Mutations in a nanobody directed at a phage protein

Target phage protein: MKLKMHTPDGSVIVESNLVTQFYPDFDSGGELTTIETVSPTGETFSVKVKHSFMQVTGALATAWSVDEKKAEGAAQ

Starting nanobody (VHH): QLQLVESGGGLVQAGGSMRLSCAASRNTFFNSMGWHRQAPGKQRELVAKISVIGIDYADSVKGRFTISRDNTKNTVYLQMNSLKVEDTAVYYCAARLGPGGPLYWGQGTQVTVSS

Backbone model:
Amino acid sequence: MKLKMHTPDGSVIVESNLVTQFYPDFDSGGELTTIETVSPTGETFSVKVKHSFMQVTGALATAWSVDEKKAEGAAQ
Amino acid sequence: QLQLVESGGGLVQAGGSMRLSCAASRNTFFNSMGWHRQAPGKQRELVAKISVIGIDYADSVKGRFTISRDNTKNTVYLQMNSLKVEDTAVYYCAARLGPGGPLYWGQGTQVTVSS
Repeated sequence: MKLKMHTPDGSVIVESNLVTQFYPDFDSGGELTTIETVSPTGETFSVKVKHSFMQVTGALATAWSVDEKKAEGAAQ
Repeated sequence: QLQLVESGGGLVQAGGSMRLSCAASRNTFFNSMGWHRQAPGKQRELVAKISVIGIDYADSVKGRFTISRDNTKNTVYLQMNSLKVEDTAVYYCAARLGPGGPLYWGQGTQVTVSS
């Protein structure tokens, strides 16, 4: 699922199925959240989003639930 | 680095109960957490998994084992009731932070069920 998230300089699209991990950004004192992703070819990318850890947690948990339901429906 | 630490294993008589715990070394959110086991001479198998879409159990443990999660402590539990000798195995905690990433594994805890 594609998620549009704010960054300090604009916005970024995060693909929920490619997220490898996420955590509060220590340098910002937790005002930003770092999201790590992997490309289909195995390259790792990192982006800092202008959302709290709890906001990112909620968005990703929802997106992952939607992704799993779509996968179940497609298999039928 | 992220570490998973199991506790609660040991020796128990058949028909008994045991609770396993697994704690993550840092505060994070998991796409899924669960338990696998490996008996001597067998392949590692999924026992129970808790994820954003629900809970899944191996057929051999349904009705006897219960997985639960404490999000405030980044901890997953496995309550094992009505234990059988065939439940004897090394039990491993496993977690996946995001669907694009690897499974992280604990070092394992031995569960031995004596008749």

The site comprised a target strand running from T20 to P24, the residues just before it, and a helical surface including A61, W64 and E68. Numbering is sequential along each chain and follows no antibody scheme. All structures and outcomes were computed, and none was measured. Each round mutated the parent, meaning the best design so far.

Round 1 changed the binder's CDR3, with L to I at position 97 and G to A at position 98. L97 had touched target Q21, and G98 had shared a backbone hydrogen bond with target T20. Predicted binding suffered, and the parent was kept. The variant could not be placed reliably, so contacts offered no explanation.

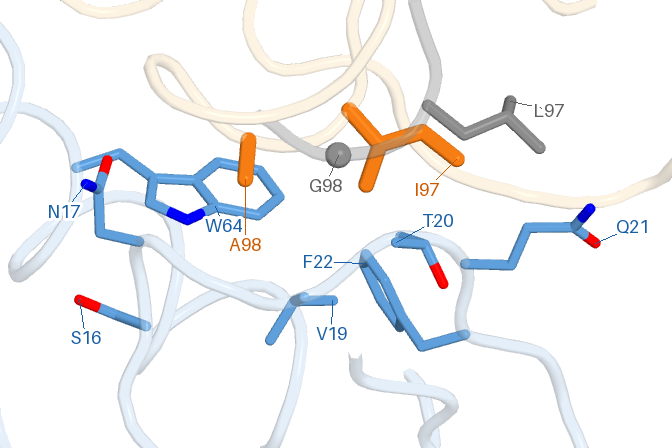
Binder L to I at 97 and G to A at 98 (old side chains gray, new orange), with target T20, Q21 and W64 (blue). Throughout, dashed lines are the polar contacts of just the one model drawn; only those that persist from model to model count as bonds in the text.

Round 2 made L to F at position 97 and G to L at position 100. L97 had touched target Q21, and G100 had bonded backbone to backbone with target V19. The computed verdict was improved binding, and the variant became the parent. F97 lay against target T20, Q21, F22 and W64, and L100 against target N17. Binder N27 gained contact with target P24 and binder Y104 bonded to the target T20 backbone, while G98 lost its bond there. The aromatic ring plausibly bridged strand and helix, although neither mutation was tested alone.

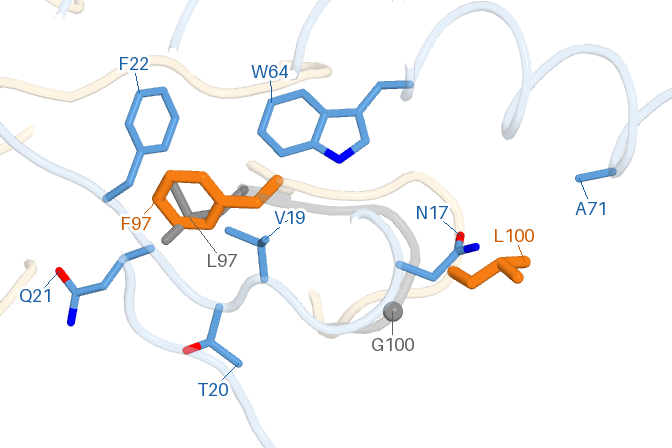
Binder L to F at 97 and G to L at 100, with target N17, F22 and W64.

Round 3 combined T to I at position 28, in CDR1, with F to L at position 97. T28 had hydrogen-bonded to the target F22 backbone, and F97 had spanned the target strand and W64. The prediction placed the pair far below the parent, without a dependable pose. Losing the hydroxyl, the ring or both may have been responsible.

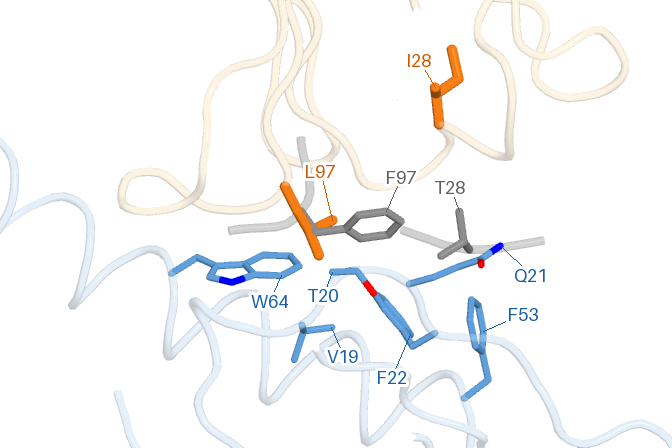
Binder T to I at 28 and F to L at 97, with target Q21, F22 and W64.

Round 4 made R to I at position 26, S to G at position 51 and Y to V at position 104. These residues, one per CDR, had hydrogen-bonded to target Q21, E68 and the T20 backbone, respectively. The set greatly hindered modelled binding and was dropped. No clear binding mode emerged, perhaps because none of the replacements could form side-chain hydrogen bonds.

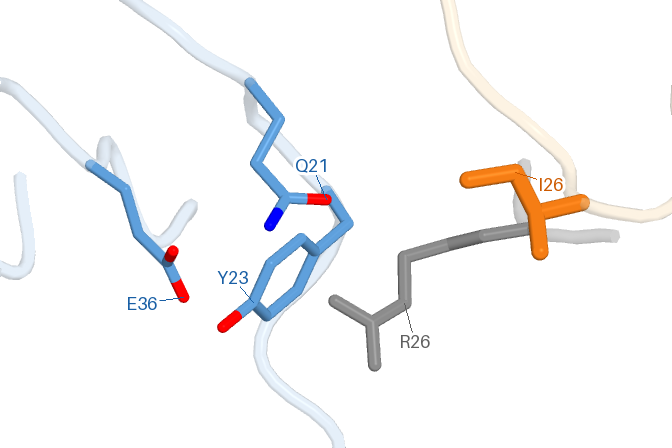
Binder R to I at 26, with target Q21, Y23 and E36.

Round 5 made N to F at position 31, G to M at position 98 and P to H at position 99. N31 and P99 had both contacted target W64 and E68, while G98 had grazed target S16, V19 and W64. Predicted binding suffered severely, and the parent stayed. The pose was uncertain, but the larger side chains may have crowded target W64.

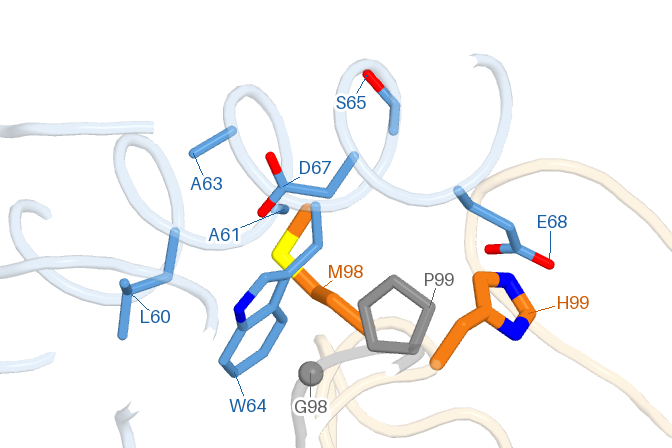
Binder G to M at 98 and P to H at 99, with target W64, D67 and E68.

Round 6 made only G to S at position 98, where glycine had lightly brushed the target. The computed verdict was weaker binding, and glycine was retained. Serine touched target N17 and hydrogen-bonded to its backbone. That gain did not explain the decline, which may have reflected a need for glycine's small size or backbone freedom.

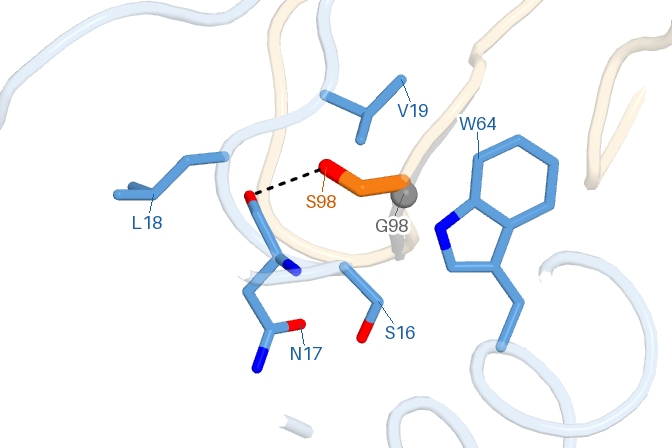
Binder G to S at 98, with target N17, V19 and W64.

Round 7 paired T to N at position 28 with V to E at position 52. T28 had bonded to the target F22 backbone, and V52, in CDR2, had rested on target A61, W64 and S65. Modelling put the variant far below the parent and left its placement unresolved. Burying a carboxylate near target W64 and acidic E68 could have been costly, as could disturbing the threonine's bond.

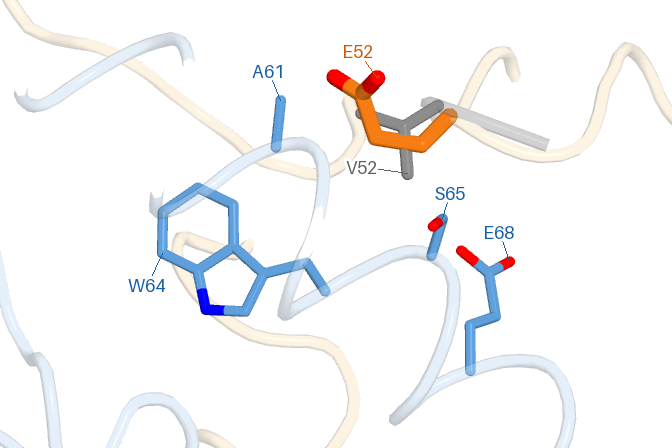
Binder V to E at 52, with target A61, W64, S65 and E68.

Round 8 made I to V at position 53, F to P at position 97 and P to V at position 99. I53 had touched target S65, E68 and K69, F97 the target strand and W64, and P99 target W64, D67 and E68. Together they hindered predicted binding, and the variant was set aside. V53 no longer reached target K69, P97 missed target Q21 and F22, and V99 missed target W64. Reduced coverage of the strand was one possible cause.

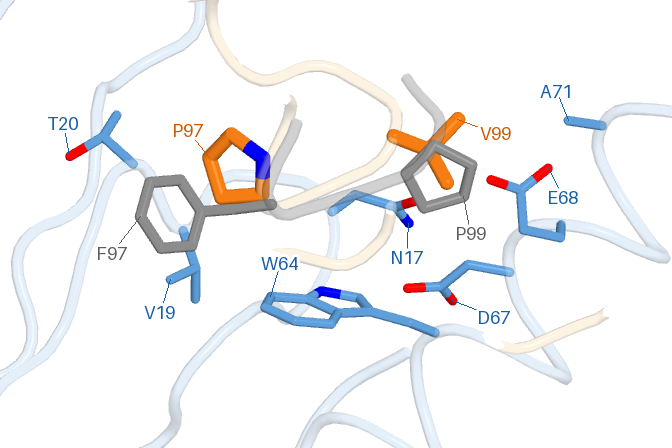
Binder F to P at 97 and P to V at 99, with target T20, W64 and E68.

Round 9 isolated I to V at position 53, where isoleucine had met target S65, E68 and K69. Predicted binding improved, giving a new parent. Valine kept target S65 and E68, binder P99 exchanged target W64 for N17, and binder S51 lost its hydrogen bond to target E68. These contacts did not readily explain the gain, but the result suggested that the previous decline arose in CDR3.

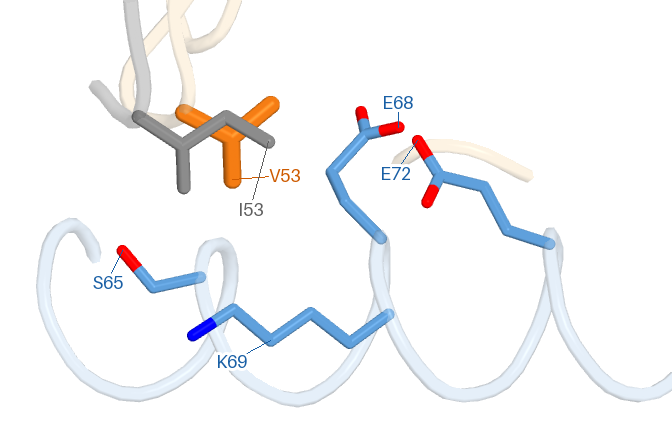
Binder I to V at 53, with target S65, E68 and K69.

Round 10 made F to Y at position 29, a CDR1 residue seated among target F22, T57, A61 and W64. The computed verdict was much weaker binding, and phenylalanine stayed. No trustworthy pose was obtained. The largely nonpolar pocket probably lacked room or a bonding partner for the added hydroxyl.

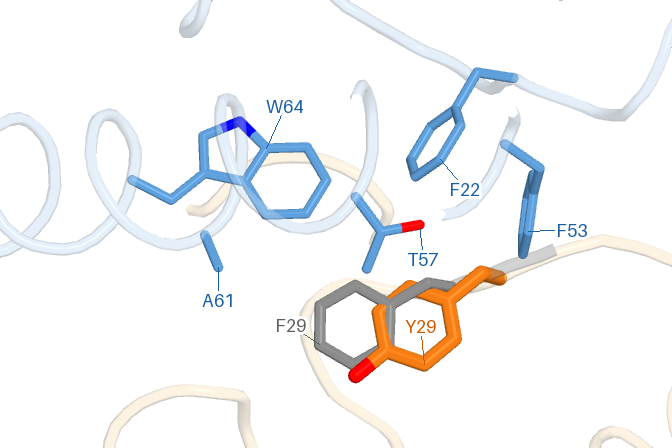
Binder F to Y at 29, with target F22, T57, A61 and W64.

Round 11 made P to L at position 99, G to S at position 101 and Y to W at position 104. P99 had contacted target N17, D67 and E68, G101 had skimmed target N17, and Y104 had bonded to the target T20 backbone. The prediction placed this variant above the parent, which it replaced. L99 and S101 formed hydrogen bonds to the target backbone at N17 and V19, respectively, while W104 kept the T20 bond and added contact with target Q21. Binder L2 and N27 also reached target Q21 and F53, respectively. Replacing proline freed a backbone NH and serine supplied a hydroxyl, which may have secured the loop, though individual contributions were not separated.

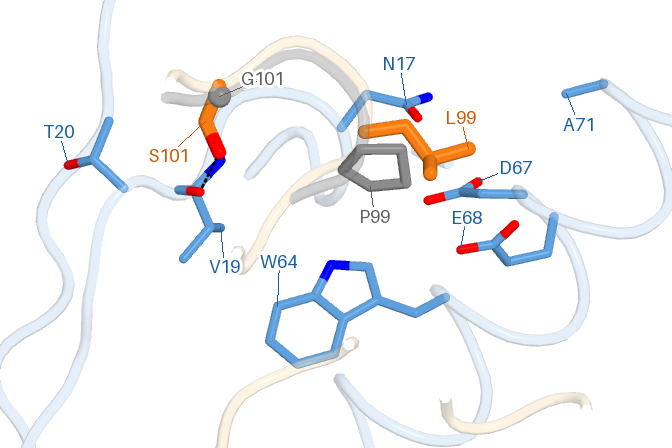
Binder P to L at 99 and G to S at 101, with target N17, V19 and D67.

Round 12 made V to F at position 52, F to L at position 97 and G to S at position 98. V52 had rested on the target helix, F97 had covered target V19 through F22 and W64, and G98 had by now formed a backbone bond with target V19. The combination strongly hindered modelled binding and was discarded. Its geometry was unreliable, so the cause was unclear, although the serine had already been unfavorable alone.

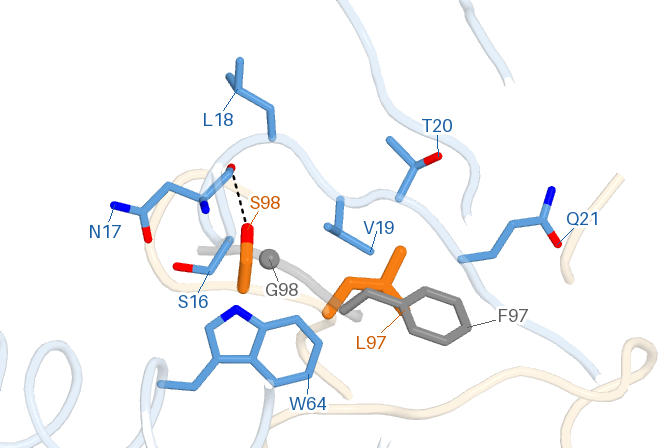
Binder F to L at 97 and G to S at 98, with target V19, Q21 and W64.

Round 13 made N to L at position 27, where asparagine had lain against target P24 and F53. Predicted binding was essentially unaffected, and the parent was kept. Leucine touched the same residues, suggesting that the amide was dispensable.

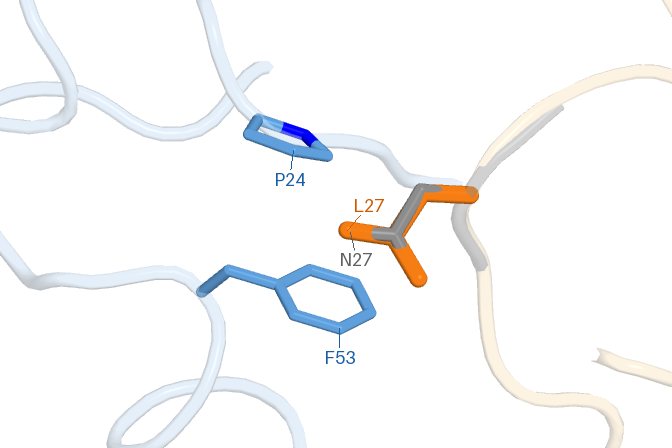
Binder N to L at 27, with target P24 and F53.

Round 14 made F to V at position 29 and F to I at positions 30 and 97. F29 and F97 had both pressed against target F22 and W64, whereas F30 had scarcely reached W64. The computed verdict was far weaker binding, and the parent stood. No settled pose resulted, possibly because smaller, branched side chains could not fill the space left by the rings.

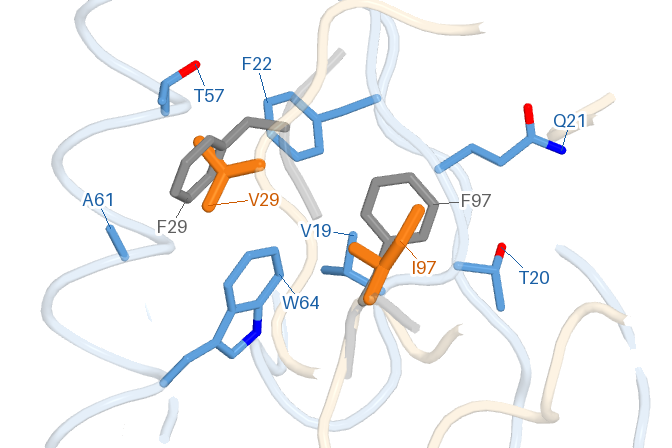
Binder F to V at 29 and F to I at 97, with target F22, T57 and W64.

Round 15 made N to V at position 27, again beside target P24 and F53. Modelling placed it about level with the parent, so asparagine remained. Valine preserved both contacts, consistent with a position tolerant of different shapes and polarities.

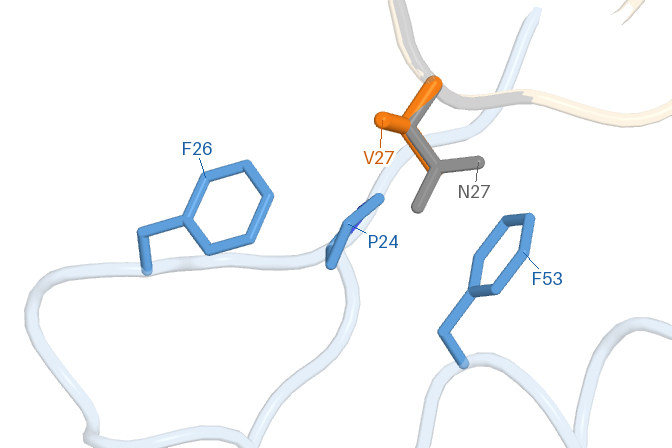
Binder N to V at 27, with target P24, F26 and F53.

Round 16 made G to I at position 98, whose backbone had bonded to target V19. The mutation greatly hindered predicted binding and was not kept. The complex could not be modelled with confidence. Every variant replacing this glycine had fared worse, suggesting tight space or a backbone shape that disfavored side chains.

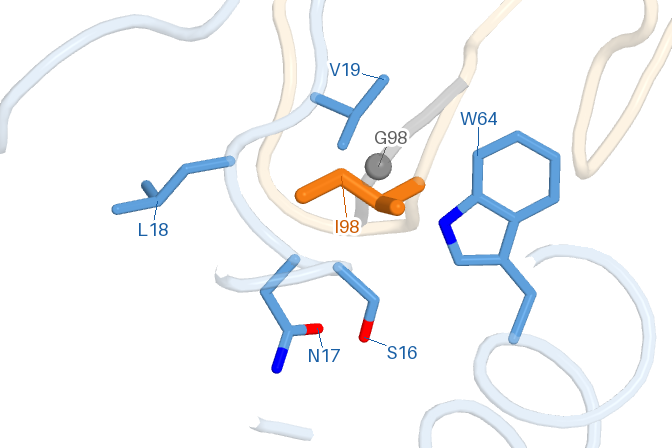
Binder G to I at 98, with target N17, V19 and W64.

The best design came from round 11 and was predicted to bind far better than the start. It carried I to V at position 53, L to F at 97, P to L at 99, G to L at 100, G to S at 101 and Y to W at 104.

Final nanobody: QLQLVESGGGLVQAGGSMRLSCAASRNTFFNSMGWHRQAPGKQRELVAKISVVGIDYADSVKGRFTISRDNTKNTVYLQMNSLKVEDTAVYYCAARFGLLSPLWWGQGTQVTVSS

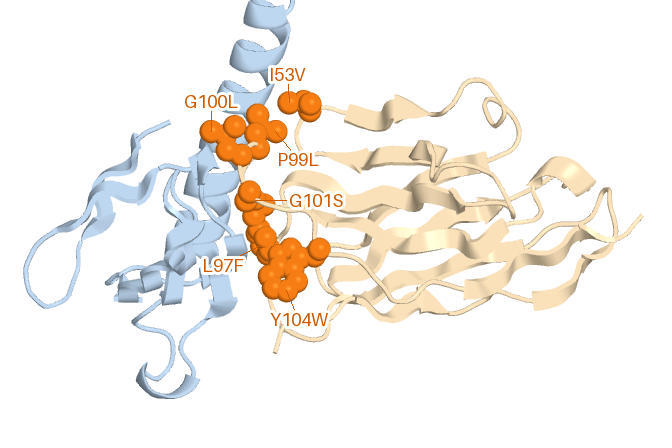
The final complex, with the target pale blue, the binder pale orange and side chains differing from the start as orange spheres.

Overall, the predictions favored a binder with phenylalanines at 29 and 97 against target F22 and W64, and compact valines at 52 and 53 on the helix. They favored a CDR3 that hydrogen-bonded to the target backbone at N17, V19 and T20, using glycine at 98, leucines at 99 and 100, serine at 101 and tryptophan at 104. Binder R26, T28 and N31 supplied further hydrogen bonds, although their value was tested only in combinations, while position 27 accepted asparagine, leucine or valine. The clearest changes to avoid were tyrosine at 29 and a side chain at 98. Combined mutations also argued against a nonaromatic residue at 97 and an acidic or bulky one at 52.